# Mutating a helical minibinder against a Burkholderiaceae phage protein

A surface that mixes charged and nonpolar side chains poses an awkward problem: a binder must cover the greasy parts while compensating every polar group it strips of water. This site, on a bacteriophage protein from Burkholderiaceae (possibly one domain of it), presented that mixture to a 68-residue minibinder. All structures and binding changes were computed, and none was checked by experiment.

Target: MKAIVEQDLKEAAIAGTIKDFIIEEVEGGFILLTIFARSNVEHVLYTQRKRARTWVNVNSLLEFIVQYKPELPEVRVRLIRRSNN

Starting binder: MPPEVVIILQEYVRALIEDPSEEQFAASRRTLRNQAEDVGGTEEQIRTVLSIFDSLYRVLRARRRRAQ

Folding the sequences together gives this model.
Amino acid sequence: MKAIVEQDLKEAAIAGTIKDFIIEEVEGGFILLTIFARSNVEHVLYTQRKRARTWVNVNSLLEFIVQYKPELPEVRVRLIRRSNN
Amino acid sequence: MPPEVVIILQEYVRALIEDPSEEQFAASRRTLRNQAEDVGGTEEQIRTVLSIFDSLYRVLRARRRRAQ
């Protein structure tokens, strides 16, 4: 899985090349995956400390997404499969 | 050269018109490379595209400095 940082996302937003976002649940919260135009390759948003940026509060992540693609009509969410055993 | 790679180059060239800082340029270059890879650009094709992008950045920056 390829990694990007927020500055990459800023430049892609200026260029108009962001196709979709995916919110993925992980242990400890949610991470952001980005898909660029004309591809289905997923890029995970990392911090400057080379770790996947993680949000505890999904509403905060949604506010972050709106900042970069405010006209996005929907966002796909991937949840952790939960064991009931 | 695949047309998708040329289109991506054109998209990022438009961003150069906005007079990016060195940090913004480096991020644009990195994202251009990533997206060219995503659509199947070869190493040679990507190298060519980045060379064009770098040359345009240099020319536009020099023109802006003269206009000031």

Each mutant was made from, and compared with, the best design so far.

## Asparagine in place of Ser28

Ser28, on binder helix 2, lay against target Glu11 and hydrogen-bonded to it. With asparagine, predicted binding was weaker. No reliable pose emerged, but the longer amide may have been unable to reproduce the hydroxyl's geometry.

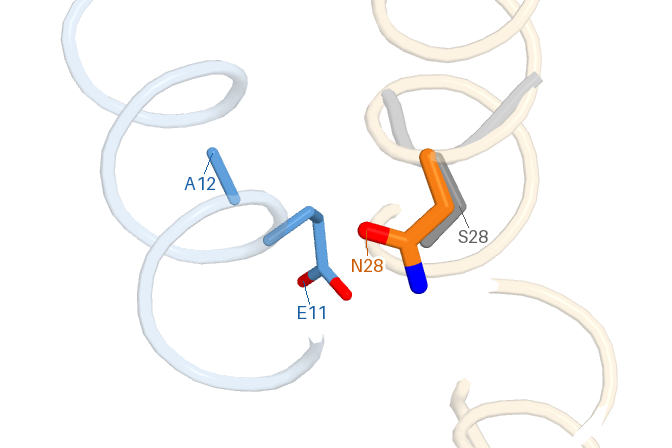
Asparagine (orange) in place of Ser28 (gray), overlaid on the earlier pose, with target Glu11 and Ala12 in blue. Only one of the repeated predictions is pictured each time, with dashes for its possible hydrogen bonds; the text follows the consensus of the predictions, so the two can differ.

## Arginine in place of Glu37

The binder's Glu37, on helix 2, formed a salt bridge with target Lys2. The arginine mutant underperformed in silico and could not be placed confidently. Reversing the charge probably turned an attraction into a repulsion.

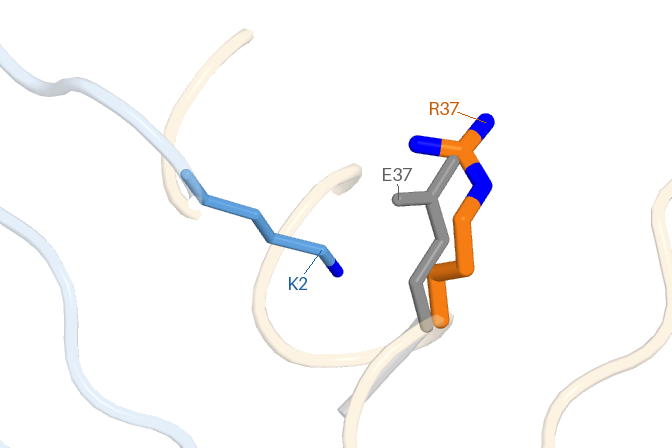
Arginine in place of Glu37, overlaid on the earlier pose beside target Lys2.

## Glutamine in place of Asn34

Asn34, on binder helix 2, only grazed target Lys2, Ile4 and His43. Glutamine left predicted binding about the same and was not kept. It made no lasting contact, and the pose shifted: binder Val5 and Ile7 formed backbone hydrogen bonds with target Leu79 and Val77, while binder Glu4 met target Arg78. The tie therefore said little about the original site.

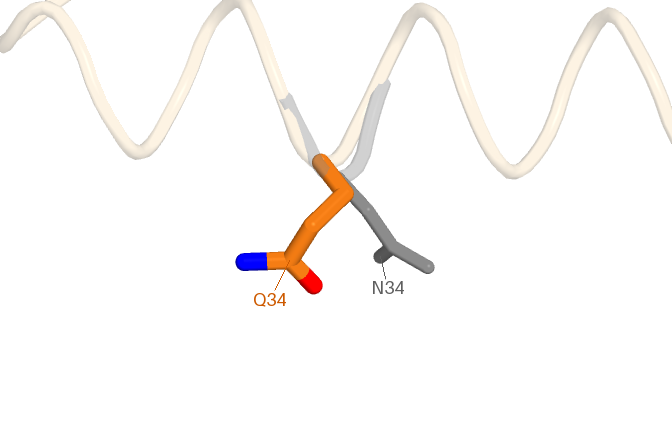
Glutamine in place of Asn34, with the old binder overlaid on the new pose.

## Serine in place of Thr31

From helix 2, binder Thr31 brushed target Asp8 and Ala12. The modelled interaction got weaker with serine, and the pose became uncertain. Losing the methyl group may have removed the little nonpolar surface this position offered.

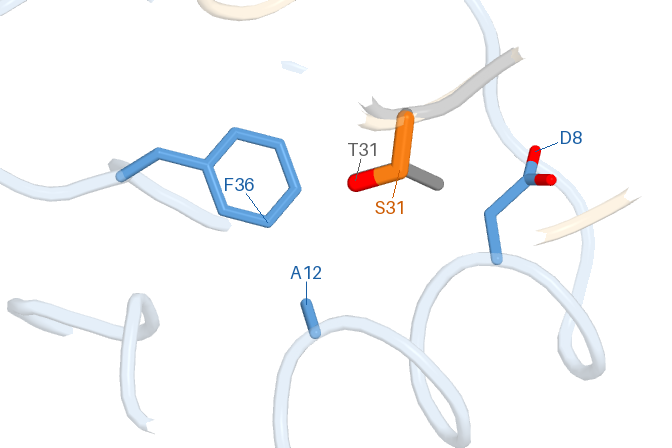
Serine in place of Thr31, overlaid on the earlier pose near target Asp8, Ala12 and Phe36.

## Tyrosine in place of Glu37

This mutation exchanged the binder's salt-bridge partner for target Lys2 with a neutral aromatic ring. Predicted binding was weaker, with no dependable pose. As with arginine, loss of the carboxylate was the simplest explanation.

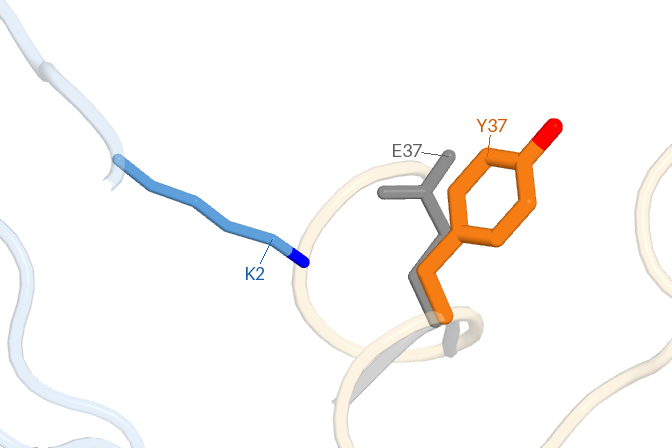
Tyrosine in place of Glu37, overlaid on the earlier pose beside target Lys2.

## Tyrosine in place of Arg30

Arg30, on binder helix 2, made a salt bridge with target Asp8. Tyrosine underperformed in silico. The binding geometry was unresolved, though a neutral phenol would be a poor substitute for a positive charge opposite aspartate.

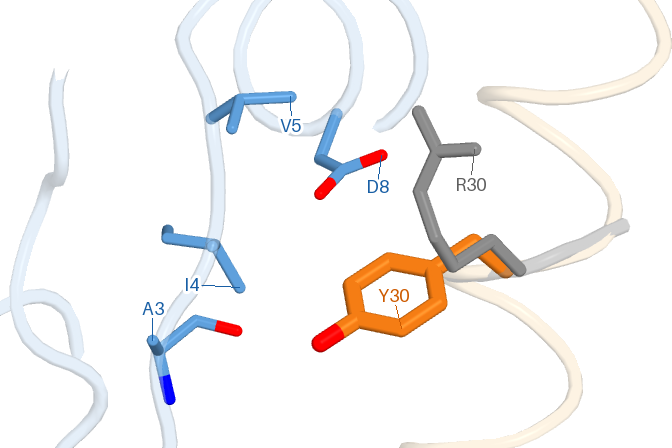
Tyrosine in place of Arg30, overlaid on the earlier pose near target Ala3, Ile4, Val5 and Asp8.

## Glutamate in place of Ser28

Here an acid replaced the binder hydroxyl that hydrogen-bonded to target Glu11. The modelled interaction got weaker, and no trustworthy pose was found. Charge repulsion may have contributed, but the result with neutral asparagine suggested that size or geometry also mattered.

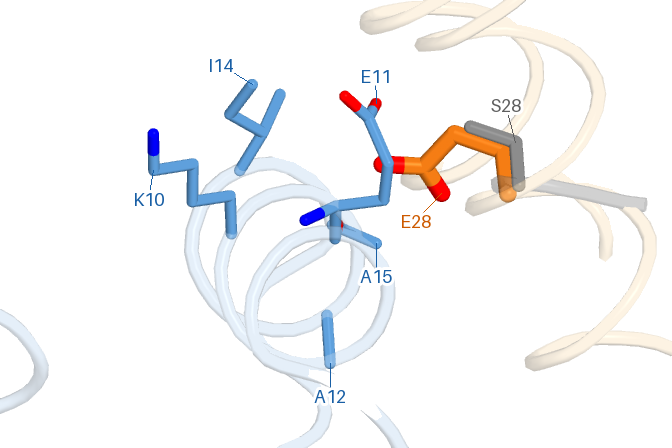
Glutamate in place of Ser28, overlaid on the earlier pose near target Glu11, Ala12 and Ala15.

## Methionine in place of Thr31

The binder's short Thr31 scarcely reached target Asp8 and Ala12. With methionine, predicted binding was much stronger, and this became the best design so far. Met31 packed against target Ile4, Asp8 and Phe36, the pose shifted, and binder Ala27 met target Glu11. A long, flexible, nonpolar side chain probably filled a hydrophobic patch beyond the reach of threonine or serine.

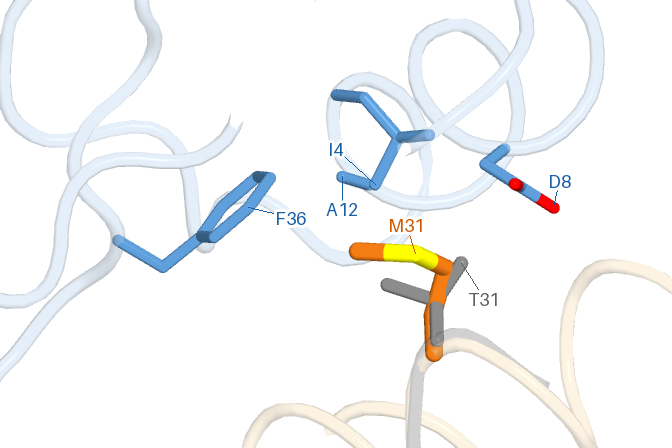
Methionine in place of Thr31, with target Ile4, Asp8, Ala12 and Phe36.

## Lysine in place of Leu56

Leu56, on binder helix 3, had no persistent target contact. The lysine mutant outperformed the Met31 design in silico, so both mutations were carried forward. Lys56 made no steady contact either, but binder Ala15 now rested against target Ile14 and Ala15. The effect was presumably indirect, perhaps an adjustment between the binder's helices.

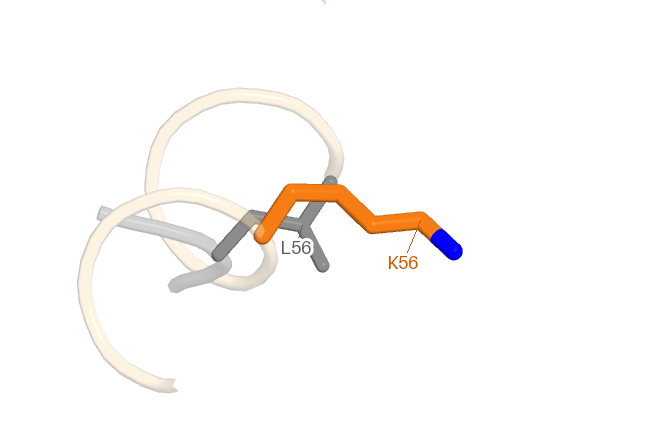
Lysine in place of Leu56, with no target residue close enough to draw.

## Leucine in place of Phe53

Binder Phe53, also on helix 3, did not engage the target steadily. Leucine made the modelled interaction much weaker and left the pose uncertain. Interface contacts did not explain this; the ring may have supported the binder's fold.

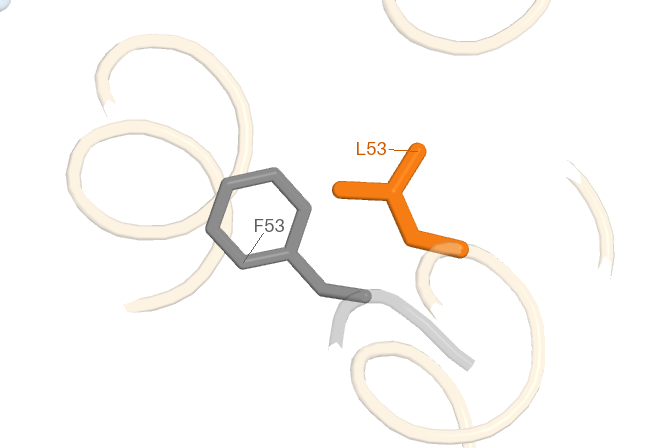
Leucine in place of Phe53, with no target residue in range.

## Leucine in place of Tyr12

On helix 1, binder Tyr12 covered target Ala12, Ala15 and Thr17 and hydrogen-bonded to that threonine. Predicted binding was far weaker with leucine, which kept only the packing against Thr17. The pose shifted, bringing new helix 2 contacts but costing helix 1 others with target Ile14, Thr17 and Arg38. Tyrosine's broad ring and hydroxyl likely anchored helix 1.

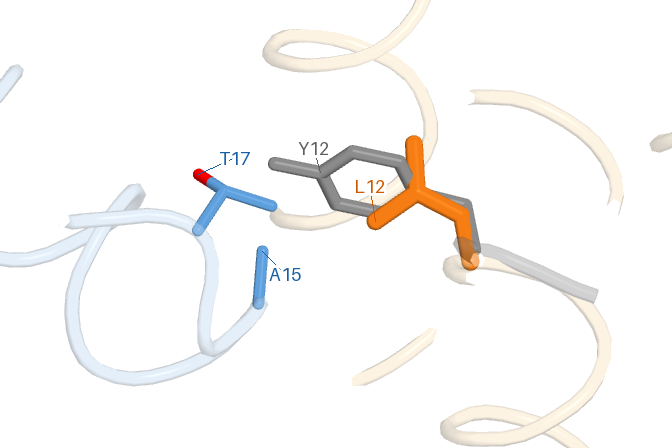
Leucine in place of Tyr12 near target Ala15 and Thr17, with the old binder overlaid on the new pose.

## Methionine in place of Gln24

Gln24, on binder helix 2, lightly touched target Gln7 and Glu11. Methionine underperformed in silico, although both it and binder Tyr12 now packed against target Glu11. Surrounding a carboxylate with nonpolar groups may have cost more in desolvation than the packing returned.

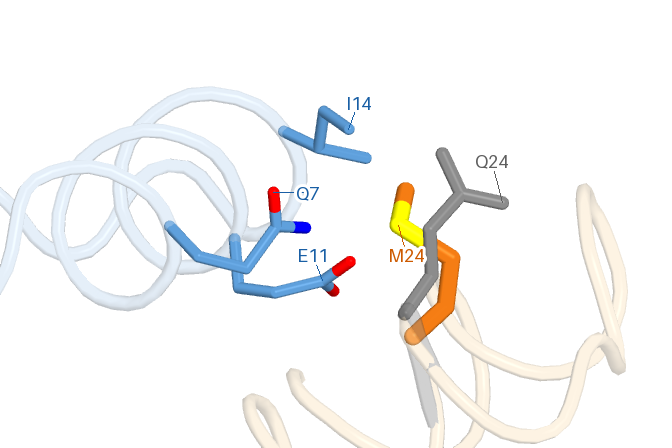
Methionine in place of Gln24, with target Gln7, Glu11 and Ile14.

## Glutamate in place of Gln10

Gln10 sat on binder helix 1 without a regular target partner. With glutamate, the modelled interaction got much weaker and no reliable pose remained. The contacts offered no explanation, though the added negative charge was a possible cause.

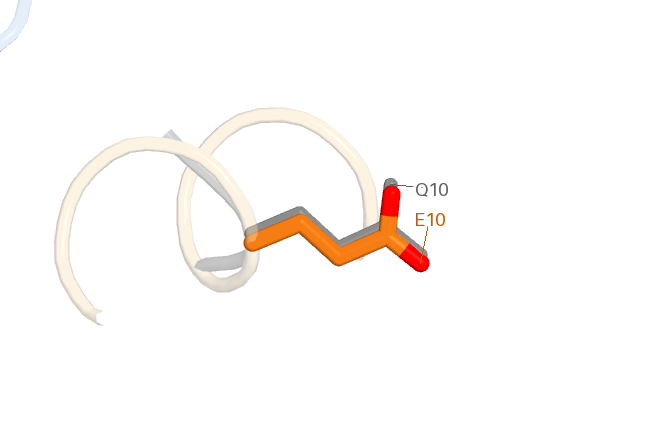
Glutamate in place of Gln10, overlaid on the earlier pose with no target residue nearby.

## Aspartate in place of Glu11

The binder's own Glu11, on helix 1, leaned on target Thr17 and formed a salt bridge with target Arg38. Predicted binding was essentially unchanged with aspartate, and glutamate stayed. The shorter acid retained the packing but lost the bridge, suggesting that this ion pair contributed little.

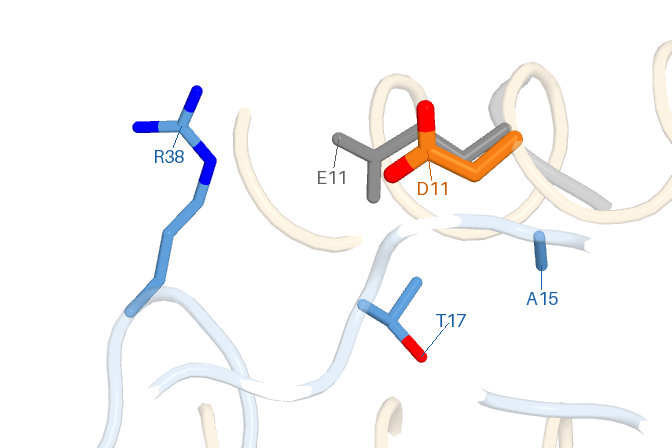
Aspartate in place of binder Glu11, with target Ala15, Thr17 and Arg38.

## Isoleucine in place of Ala27

Ala27, on binder helix 2, sat against target Gln7. Isoleucine underperformed by a wide margin in silico. It touched target Gln7 and Glu11, and binder Tyr12, Gln24 and Ser28 also gained contacts with that glutamate, while binder Ala15 lost target Ile14. The branched side chain may have crowded a closely fitted polar region.

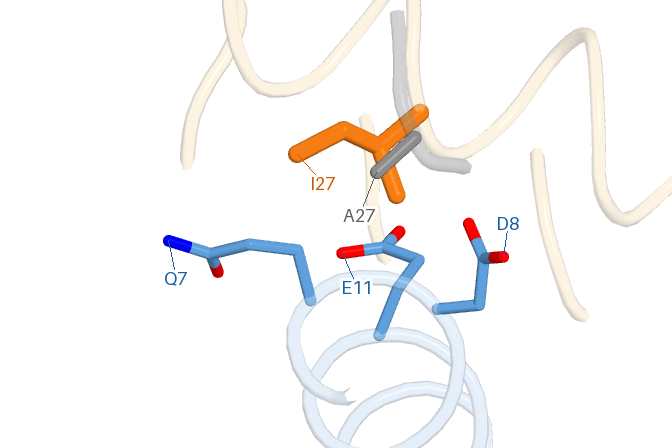
Isoleucine in place of Ala27, with target Gln7, Asp8 and Glu11.

## Glutamate in place of Asp38

Binder Asp38, on helix 2, made a salt bridge with target Lys2, hydrogen-bonded to target His43 and touched target Val41. Glutamate made predicted binding much weaker. It kept the hydrogen bond but lost Val41 and merely lay against Lys2, and binder Glu37 lost its bridge to that lysine too. The extra methylene probably put the charged network out of register.

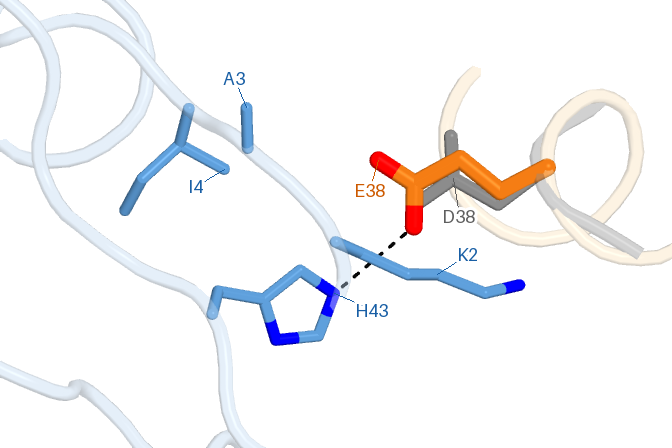
Glutamate in place of Asp38 near target Lys2 and His43, with the old binder overlaid on the new pose.

## Glutamine in place of Arg30

Binder Arg30 still paired with target Asp8. The modelled interaction got far weaker with glutamine, and the binder could not be positioned reliably. Together with tyrosine, this suggested that hydrogen-bonding ability could not replace arginine's charge and reach.

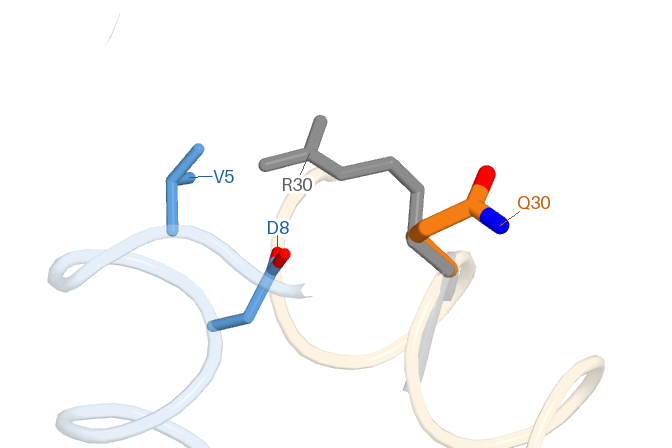
Glutamine in place of Arg30, overlaid on the earlier pose near target Val5 and Asp8.

## Phenylalanine in place of Asn34

Binder Asn34 made only glancing contact with target Lys2, Ile4 and His43. Phenylalanine heavily underperformed in silico. The ring packed against target Ile4, Phe36 and His43, but the pose shifted. Despite some new contacts elsewhere, binder Glu4, Glu11 and Tyr12 lost their packing against target Arg38, Thr17 and Ala15, respectively. Accommodating the ring apparently displaced helix 1.

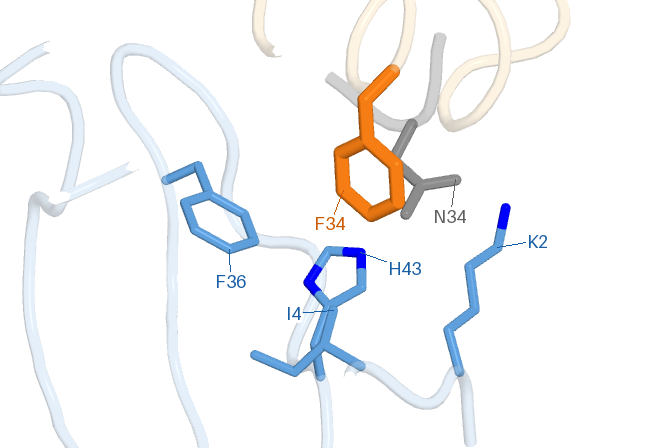
Phenylalanine in place of Asn34, with target Lys2, Ile4, Phe36 and His43.

## What this target wants from a binder

The best design overall carried methionine in place of Thr31 and lysine in place of Leu56. Its interface was modelled confidently, and its predicted binding was much stronger than the starting binder's.

Final binder: MPPEVVIILQEYVRALIEDPSEEQFAASRRMLRNQAEDVGGTEEQIRTVLSIFDSKYRVLRARRRRAQ

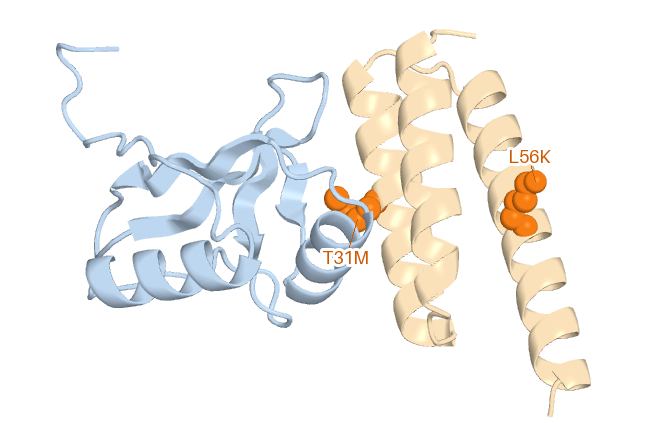
The final complex, with the target pale blue, the binder pale orange, and binder Met31 and Lys56 as orange spheres.

On binder helix 2, the predictions favored a flexible hydrophobic side chain at position 31, reaching target Ile4 and Phe36. Around it they favored closely matched polar partners: Ser28 for target Glu11, Arg30 for target Asp8, and Glu37 with the short Asp38 for target Lys2. On helix 1, they favored tyrosine at position 12 against target Ala15 and Thr17, while position 11 accepted either acid. Away from the interface, binder Gln10, Phe53 and Lys56 were preferred for unclear reasons.

The predictions disfavored removing the charges at binder positions 30 and 37, lengthening the side chains at 28 or 38, and adding nonpolar bulk at 24, 27 or 34. Extra contact appeared to help where it covered hydrophobic surface and left the surrounding interactions intact.